Client: The target is protocatechuate 3,4-dioxygenase subunit alpha from Mycobacterium ahvazicum, with this sequence: MPCAAELVRDSDAGTIRLHGTVYDGDETPVPDALVELWQAGDGCTGWGRAATDSDGHYGFTTVLPQHPPFFALTVFARGLLDRLFTRAYLPGADPGTDPVLGAVDAERRATLLCVPESRKDYRFDIRLQGRRETVFLAYRGAGG

The starting nanobody, numbered sequentially along its chain, is: EVQLVESGGGLVQAGGSLRLSCVASGIILNGGAMAWYRQPPGNERDWVATIYRGTRNYADSVKGRFTVSRDNAKNTLYLQMNSLEPEDTATYYCWDQAYMIWGQGTLVTVSS

Co-folded model of the target and the binder:
């Protein structure tokens, strides 16, 4: 099975890392969650998946998304009845030009933004419930 | 009317120190990440430091010389810059995650 938390090899120019922790509503890390990533691009940069470790931490090795400047994420975790969709936007994303981001209340937009930890490392924590719950997107099924 | 306003830039000799401030107005800074970036003349904007909750991260080129901190009572983010080098010459910008905004920038010039 092609896995991957590693969508490209580390030696490729422009390689970056997206990582974070999945938390439940009590700020407790969730082990054994599955995070799937999709981004526009060629080759292995199109999609990948990673399970959280015993500390609730997940990670991907990929490249910066071009336009639009986000990673699309799907999360599966114990206790969820269905999968959850979200987006991890990079710094510099503009709610004036991204209709999804523009539709989110300003106070909640931060839950959709990566935190830069280096030139090549970005953190995106996912909170499944609680006051600081990540914004999850509702996609209508086929038929629309 | 949410704004970030940087100040504290100026001309300094190599080896010197400066402290930059980024004051938020129109809001009270909460728990989101904040960062400093810099744009050297003729170059792209480059990440310098991030503060997020209890964690602070620095670019390798400034680690040990720069310190990011925040004072929530004053709605202010700081960047203490020590042992400045000519390569640190840039316009410095602060960025706030929660509101997705940048400040206008403050120029730092380090002369040899």
């Amino acid at each position: 099975m092609p896995c991957a938390a590693e969508l490209v090899r580390d030696s490729d120019a422009g390689t970056i890392r997206l990582h974070g922790t999945v938390y439940d509503g009590d700020e407790t890390p969730v082990p054994d969650a599955l995070v799937e990533l999709w981004q526009a691009g060629d080759g292995c940069t199109g999609w990948g998946r990673a399970a959280t470790d015993s500390d609730g931490h997940y990670g991907f090795t990929t490249v910066l998304p071009q336009h639009p400047p986000f990673f699309a994420l799907t999360v599966f975790a114990r206790g969820l009845l269905d999968r959850l969709f979200t987006r991890a936007y990079l710094p510099g994303a503009d709610p004036g030009t991204d209709p999804v981001l523009g539709a989110v209340d300003a106070e909640r937009r931060a839950t959709l933004l990566c935190v830069p930890e280096s030139r090549k490392d970005y953190r995106f924590d996912i909170r499944l419930q609680g006051r600081r719950e990540t914004v999850f997107l509702a996609y209508r099924g086929a038929g629309g | 009317e949410v704004q970030l306003v940087e100040s504290g830039g100026g001309l300094v000799q190599a080896g010197g120190s400066l402290r930059l401030s980024c004051v938020a107005s129109g809001i009270i800074l909460n728990g989101g990440a904040m960062a400093w970036y810099r744009q050297p003349p003729g170059n792209e904007r480059d990440w310098v430091a991030t503060i997020y909750r209890g964690t602070r991260n620095y670019a390798d080129s400034v680690k040990g010389r720069f310190t990011v901190s925040r004072d929530n009572a004053k709605n202010t983010l700081y960047l203490q810059m020590n042992s400045l080098e000519p390569e640190d010459t840039a316009t410095y910008y602060c960025w706030d995650q929660a509101y997705m905004i940048w400040g206008q920038g403050t120029l730092v010039t380090v002369s040899s």

Consultant: All the structures and effects here are computed, with each swap judged at a predicted interface rather than measured.

Client: The first step is N to E at position 57, in the binder's CDR2. N57 rests against the target's E117. What happens?

Consultant: The swap is computed to be unfavorable, so the starting design remains the parent, the best so far. E57 still touches E117, which probably costs something now that both carry negative charge.

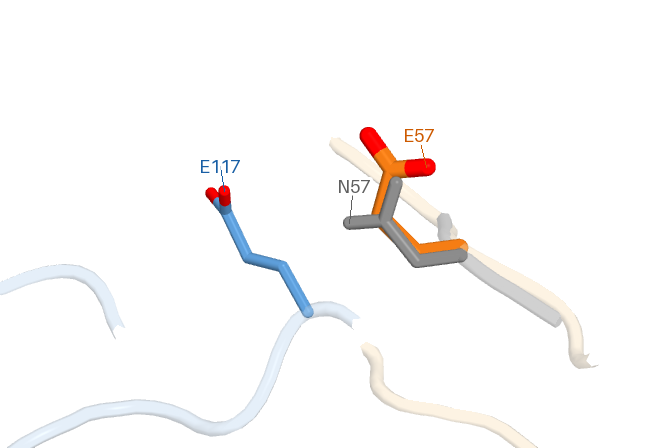
N to E at position 57 beside the target's E117, with the old side chain gray, the new one orange and target residues blue. Throughout, dashed lines are the polar contacts of just the one model drawn; some don't hold up in repeat predictions, and the text doesn't count them.

Client: What about Y to D at position 52? This CDR2 tyrosine lies against the target's V115.

Consultant: That is computed to be favorable, and D52 joins the parent. It gives up V115 and forms a salt bridge with the target's R123. Pairing those charges appears to be worth more than the ring's hydrophobic contact.

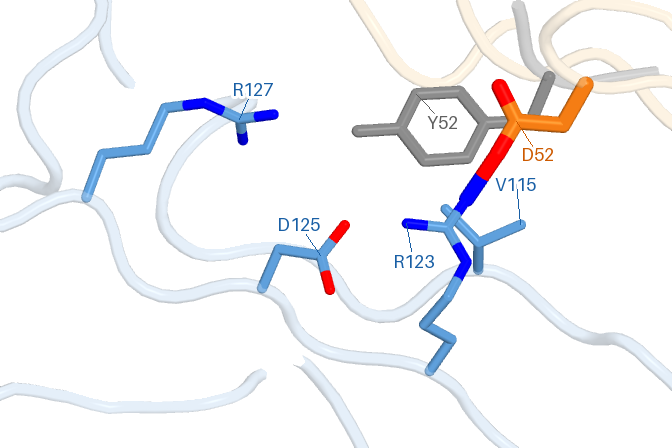
Y to D at position 52, with the target's V115, R123, D125 and R127.

Client: And A to D at position 35, in CDR1, where the alanine just grazes the target's P116?

Consultant: It is computed to be strongly unfavorable, and A35 stays. The complex can no longer be modelled reliably. A larger, charged group may not fit beside the proline ring, which offers it no partner.

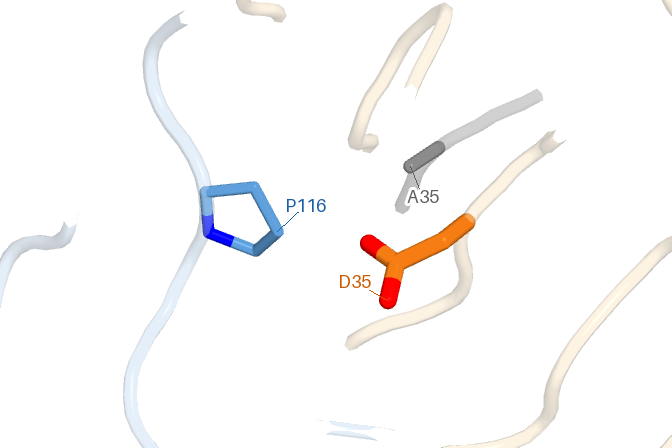
A to D at position 35, with the target's P116.

Client: In CDR3, M100 nestles among the target's A93, P95, L101, R109 and L113. How does M to R at position 100 fare?

Consultant: This swap is computed to be very unfavorable and is dropped. No dependable arrangement of the complex emerges. The patch is mostly nonpolar, and its one charged residue, R109, would likely repel another arginine.

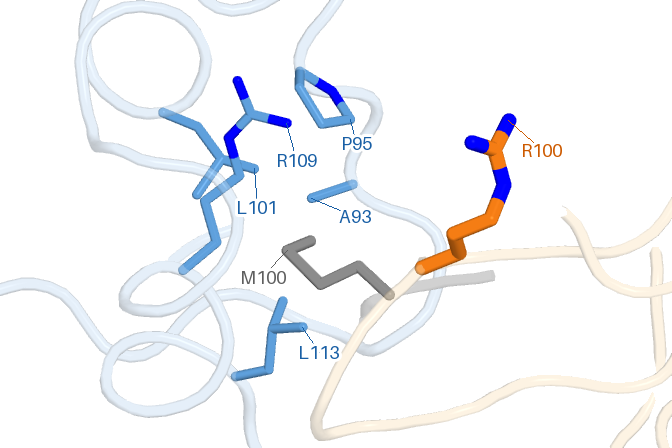
M to R at position 100, with the target's A93, P95, L101, R109 and L113.

Client: Next is T to S at position 50. This CDR2 threonine hydrogen bonds to the backbone of the target's P116.

Consultant: Serine is computed to be highly unfavorable, so the parent keeps T50. The nanobody's placement becomes uncertain, leaving no contacts to interpret. Since serine retains a hydroxyl, the missing methyl may matter, perhaps by filling space or orienting the bond.

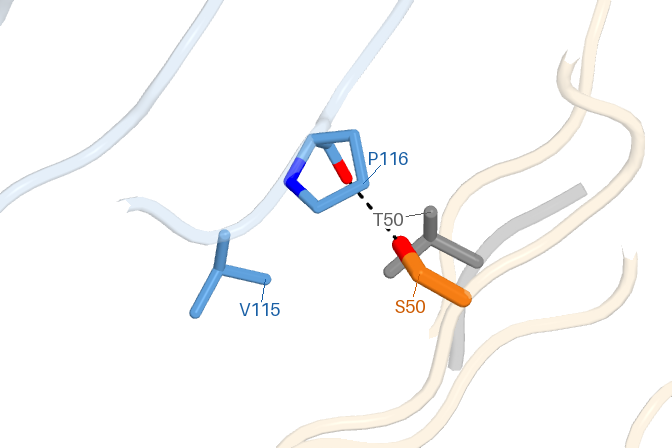
T to S at position 50, with the target's V115 and P116.

Client: What of M to I at position 100, again replacing the methionine that meets the target's A93, P95, L101, R109 and L113?

Consultant: The effect is computed to be favorable, and I100 is carried forward with D52. Isoleucine no longer reaches A93 but holds the rest of the patch. Its stiffer, branched shape may fit more snugly than flexible methionine.

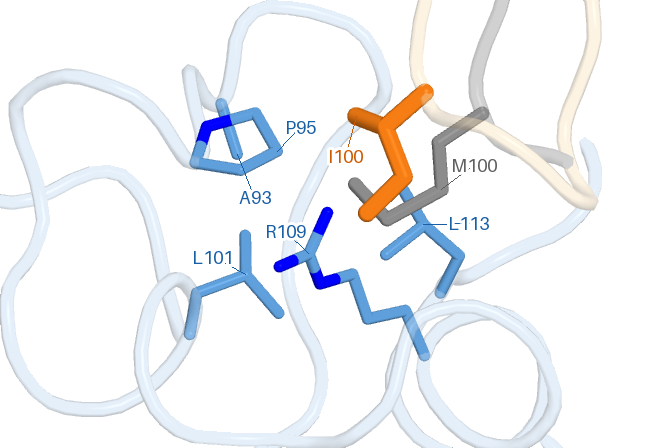
M to I at position 100, with the target's A93, P95, L101, R109 and L113.

Client: How about R to L at position 56, a CDR2 residue with no consistent contact with the target?

Consultant: It is computed to be about neutral, and the parent is unchanged. Leucine finds no partner either, so the chemistry here seems to matter little to the interface.

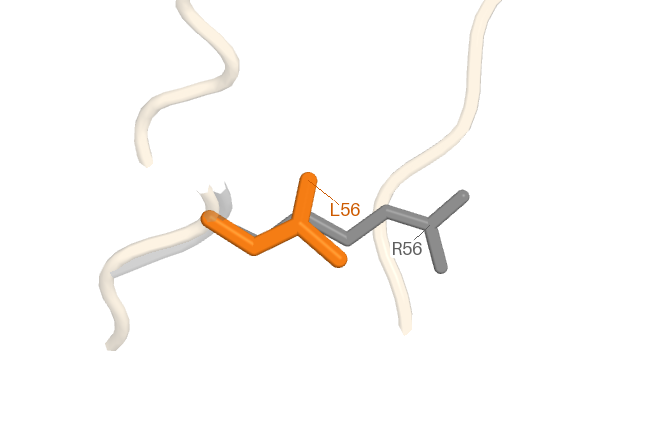
R to L at position 56, with no target residue near enough to show.

Client: Now W to F at position 95, in CDR3. The tryptophan lies against the target's P91, L113 and P116, and hydrogen bonds to the P91 backbone.

Consultant: Phenylalanine is computed to be sharply unfavorable, so W95 is retained. The prediction fails to settle on a trustworthy complex. The smaller ring lacks tryptophan's NH donor and covers less surface, and either loss could be responsible.

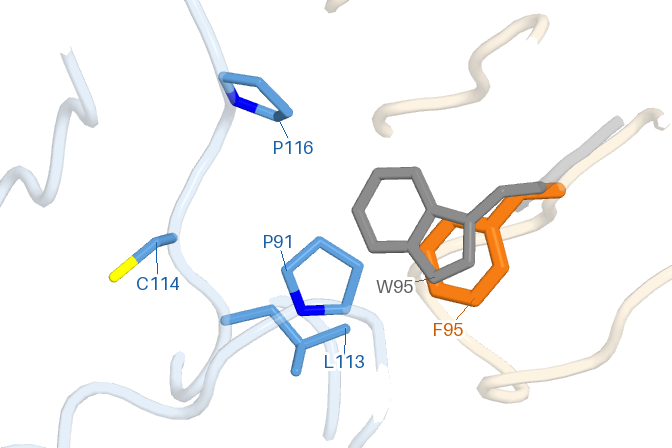
W to F at position 95, with the target's P91, L113, C114 and P116.

Client: What does I to Y at position 100 do? The isoleucine touches the target's P95, L101, R109 and L113.

Consultant: It is computed to be unfavorable by a wide margin, and I100 stays. Tyrosine keeps P95, L101 and L113 but loses R109, while the binder's W95 loses its hydrogen bond to P91. The bulky ring may push this part of CDR3 out of position.

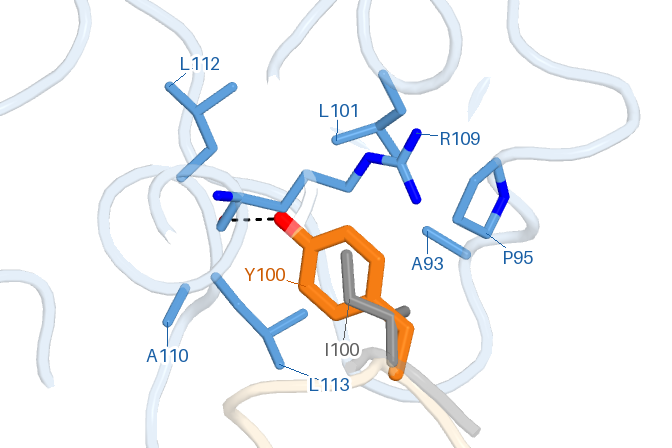
I to Y at position 100, with target residues including P95, L101, R109 and L113.

Client: And I to L at position 100, starting from those same contacts?

Consultant: Leucine is computed to be strongly unfavorable too, and is set aside. It reaches the target's A93 but loses R109, and the binder's Y37 comes against P91. Those shifts hardly explain so large a drop. Still, methionine and isoleucine both touch R109 while leucine and tyrosine do not, suggesting that exact shape matters beyond hydrophobicity.

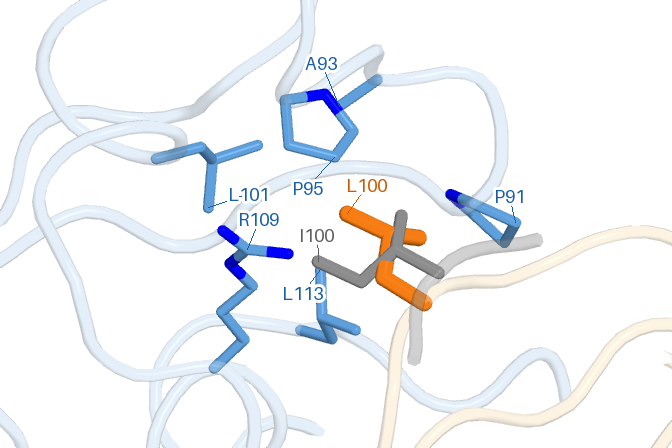
I to L at position 100, with the target's P91, A93, P95, L101, R109 and L113.

Client: The next step is A to T at position 35, the alanine that brushes the target's P116.

Consultant: This one is computed to be unfavorable, and the parent keeps alanine. Threonine also only skims P116, but the binder's W95 loses contact with that proline, and its W102 with P91. Together with the aspartate result, this suggests that extra bulk or polarity here disturbs the neighboring packing.

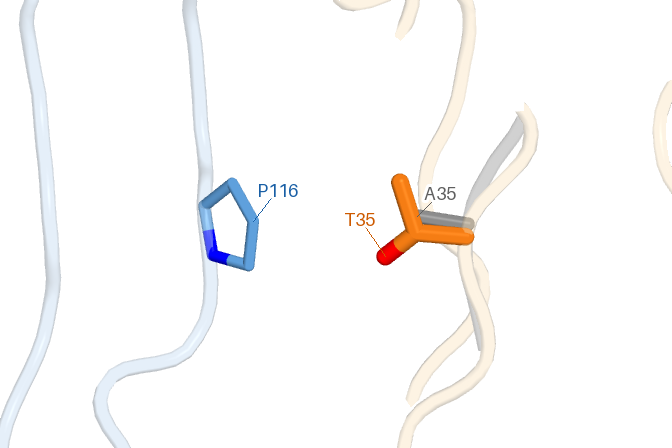
A to T at position 35, with the target's P116.

Client: What about T to Y at position 50, replacing the threonine bonded to the backbone of the target's P116?

Consultant: The swap is computed to be unfavorable, though less so than serine, and T50 remains. Tyrosine spreads over the target's V115, P116 and E117 without that hydrogen bond. The binder's W47 bonds to the P116 backbone instead, and its N57 trades packing against E117 for a bond to that residue's backbone. These contacts may only partly replace threonine's compact fit.

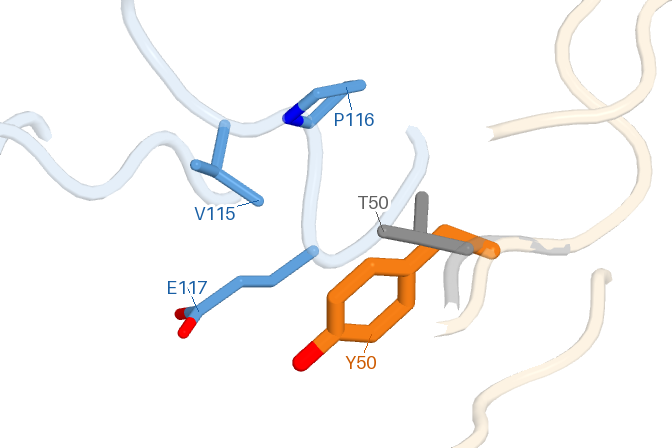
T to Y at position 50, with the target's V115, P116 and E117.

Client: In CDR3, A98 lightly touches the target's A106, R109 and A110. What follows from A to G at position 98?

Consultant: The result is computed to be essentially neutral, so the swap is not kept. Glycine stays marginally in touch with A106 and A110 but not R109. The methyl evidently adds little.

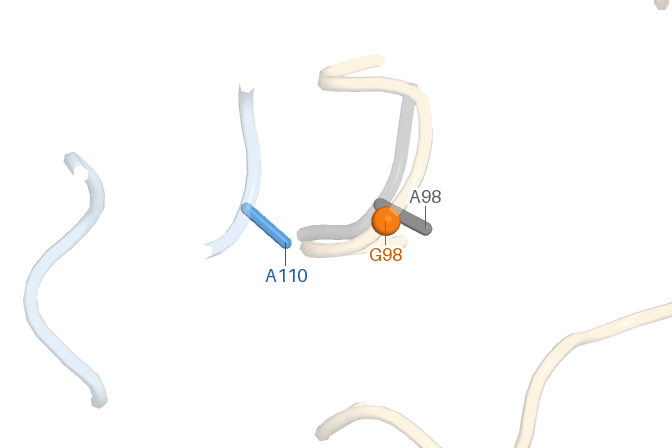
A to G at position 98, with the target's A110.

Client: How does G to W at position 32 fare? This CDR1 glycine makes no lasting contact with the target.

Consultant: Tryptophan is computed to be favorable, and the parent now carries W32, D52 and I100. The ring settles against the target's A110, T111 and R132, and the backbone of the binder's G31 gains a hydrogen bond to R132. Covering this unused surface seems to outweigh a lost contact between the binder's W102 and P91.

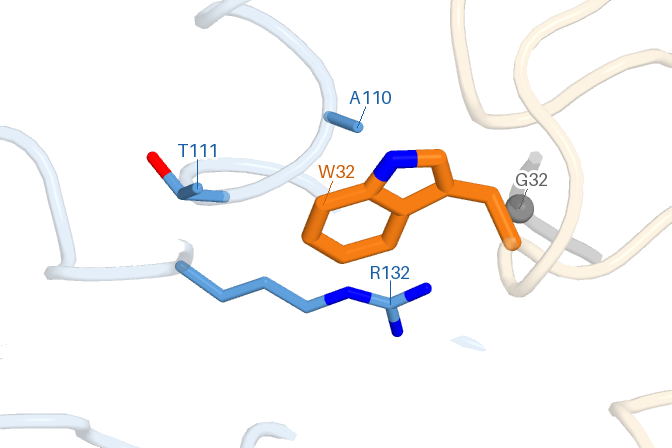
G to W at position 32, with the target's A110, T111 and R132.

Client: And G to S at position 54, in CDR2, where glycine has no regular partner on the target?

Consultant: It is computed to be neutral, more or less, and G54 stays. Serine gains no partner. The binder's R53 is no longer close to the target's R123 and R127, yet separating these positive charges brings no clear benefit.

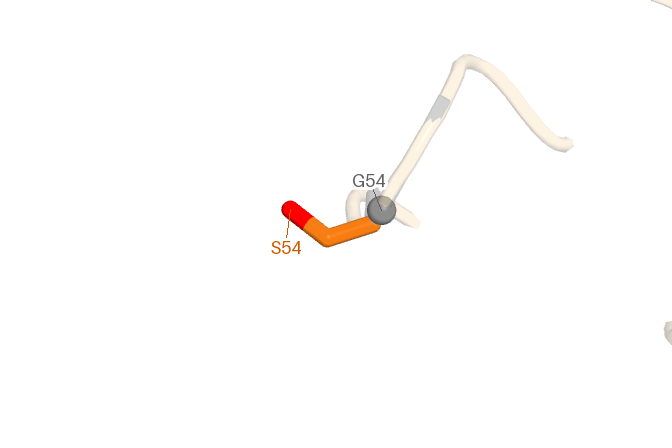
G to S at position 54, with no target residue near enough to show.

Client: Next door is T to R at position 55. The threonine does not consistently reach the target.

Consultant: That swap is also computed to be roughly neutral and is not adopted. R55 comes near the target's R123, which could mean repulsion, but a flexible side chain at the rim may leave water to screen the charges.

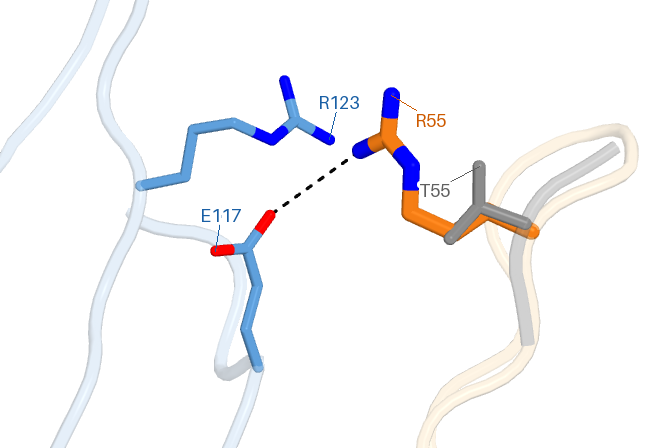
T to R at position 55, with the target's E117 and R123.

Client: What about N to G at position 30, in CDR1? The backbone of N30 hydrogen bonds to the target's R132.

Consultant: Glycine is computed to be about even with the parent, which keeps N30. The bond disappears, and the binder's R53 is no longer near R123. The effects may offset each other, or both may be minor.

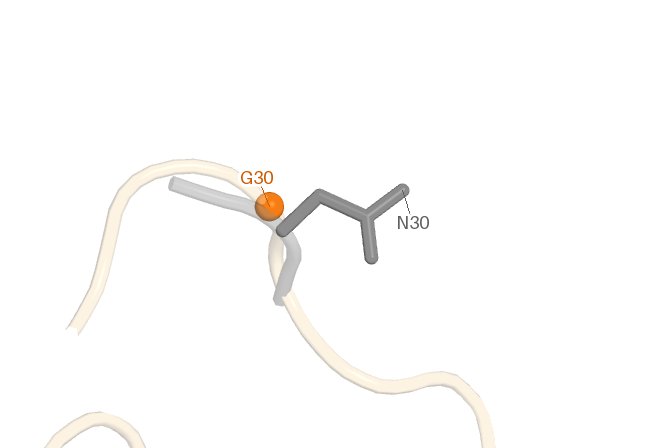
N to G at position 30, with no target residue near enough to show.

Client: And L to I at position 29, where the CDR1 leucine leans on the target's E107?

Consultant: The change is computed to be effectively neutral, so L29 stays. Isoleucine does not maintain the contact, which was probably worth little.

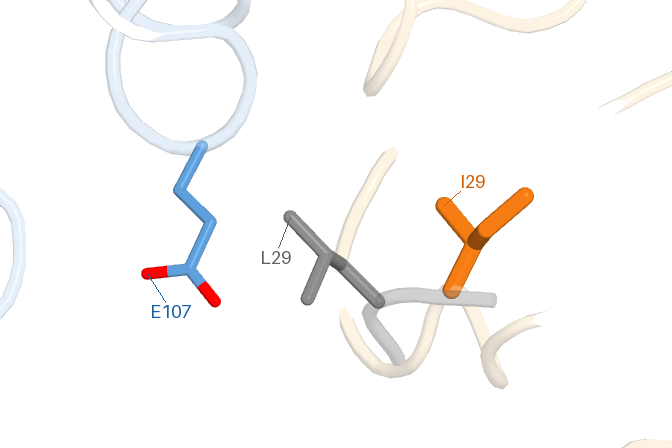
L to I at position 29, with the target's E107.

Client: Which design comes out best overall?

Consultant: The one combining G to W at position 32, Y to D at position 52 and M to I at position 100. It is computed to be far more favorable than the start, with a confidently predicted interface.

Its sequence is: EVQLVESGGGLVQAGGSLRLSCVASGIILNGWAMAWYRQPPGNERDWVATIDRGTRNYADSVKGRFTVSRDNAKNTLYLQMNSLEPEDTATYYCWDQAYIIWGQGTLVTVSS

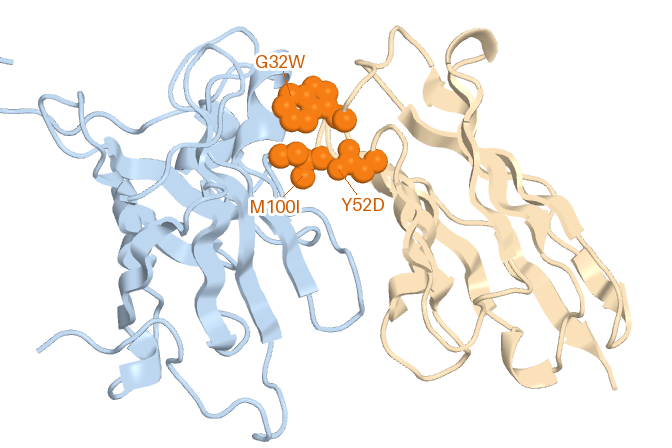
The whole final complex, target pale blue and binder pale orange, with side chains that differ from the start as orange spheres.

Client: So what does this target want from a binder?

Consultant: The predictions favor closely fitted hydrophobic side chains in CDR3: tryptophan at 95, spanning the target's P91, L113 and P116, and isoleucine at 100, against P95, L101, R109 and L113. They also favor tryptophan at 32 to cover A110, T111 and R132, and an acid at 52 to pair with R123. Beside the target's P116, they prefer threonine at 50 and a small alanine at 35.

The binder's D46 pairs with R119, its W47 lies along P116 to S118, and its Q97 bonds to the backbone of A110 and L113, though no swap tests these. Binder positions 29, 30, 54, 55, 56 and 98 tolerate the swaps tried.

The predictions argue against an acid at 57 facing E117, larger polar groups at 35, and arginine or tyrosine at 100. Even conservative swaps are costly in the core, where serine at 50, phenylalanine at 95 and leucine at 100 are all computed to be strongly unfavorable.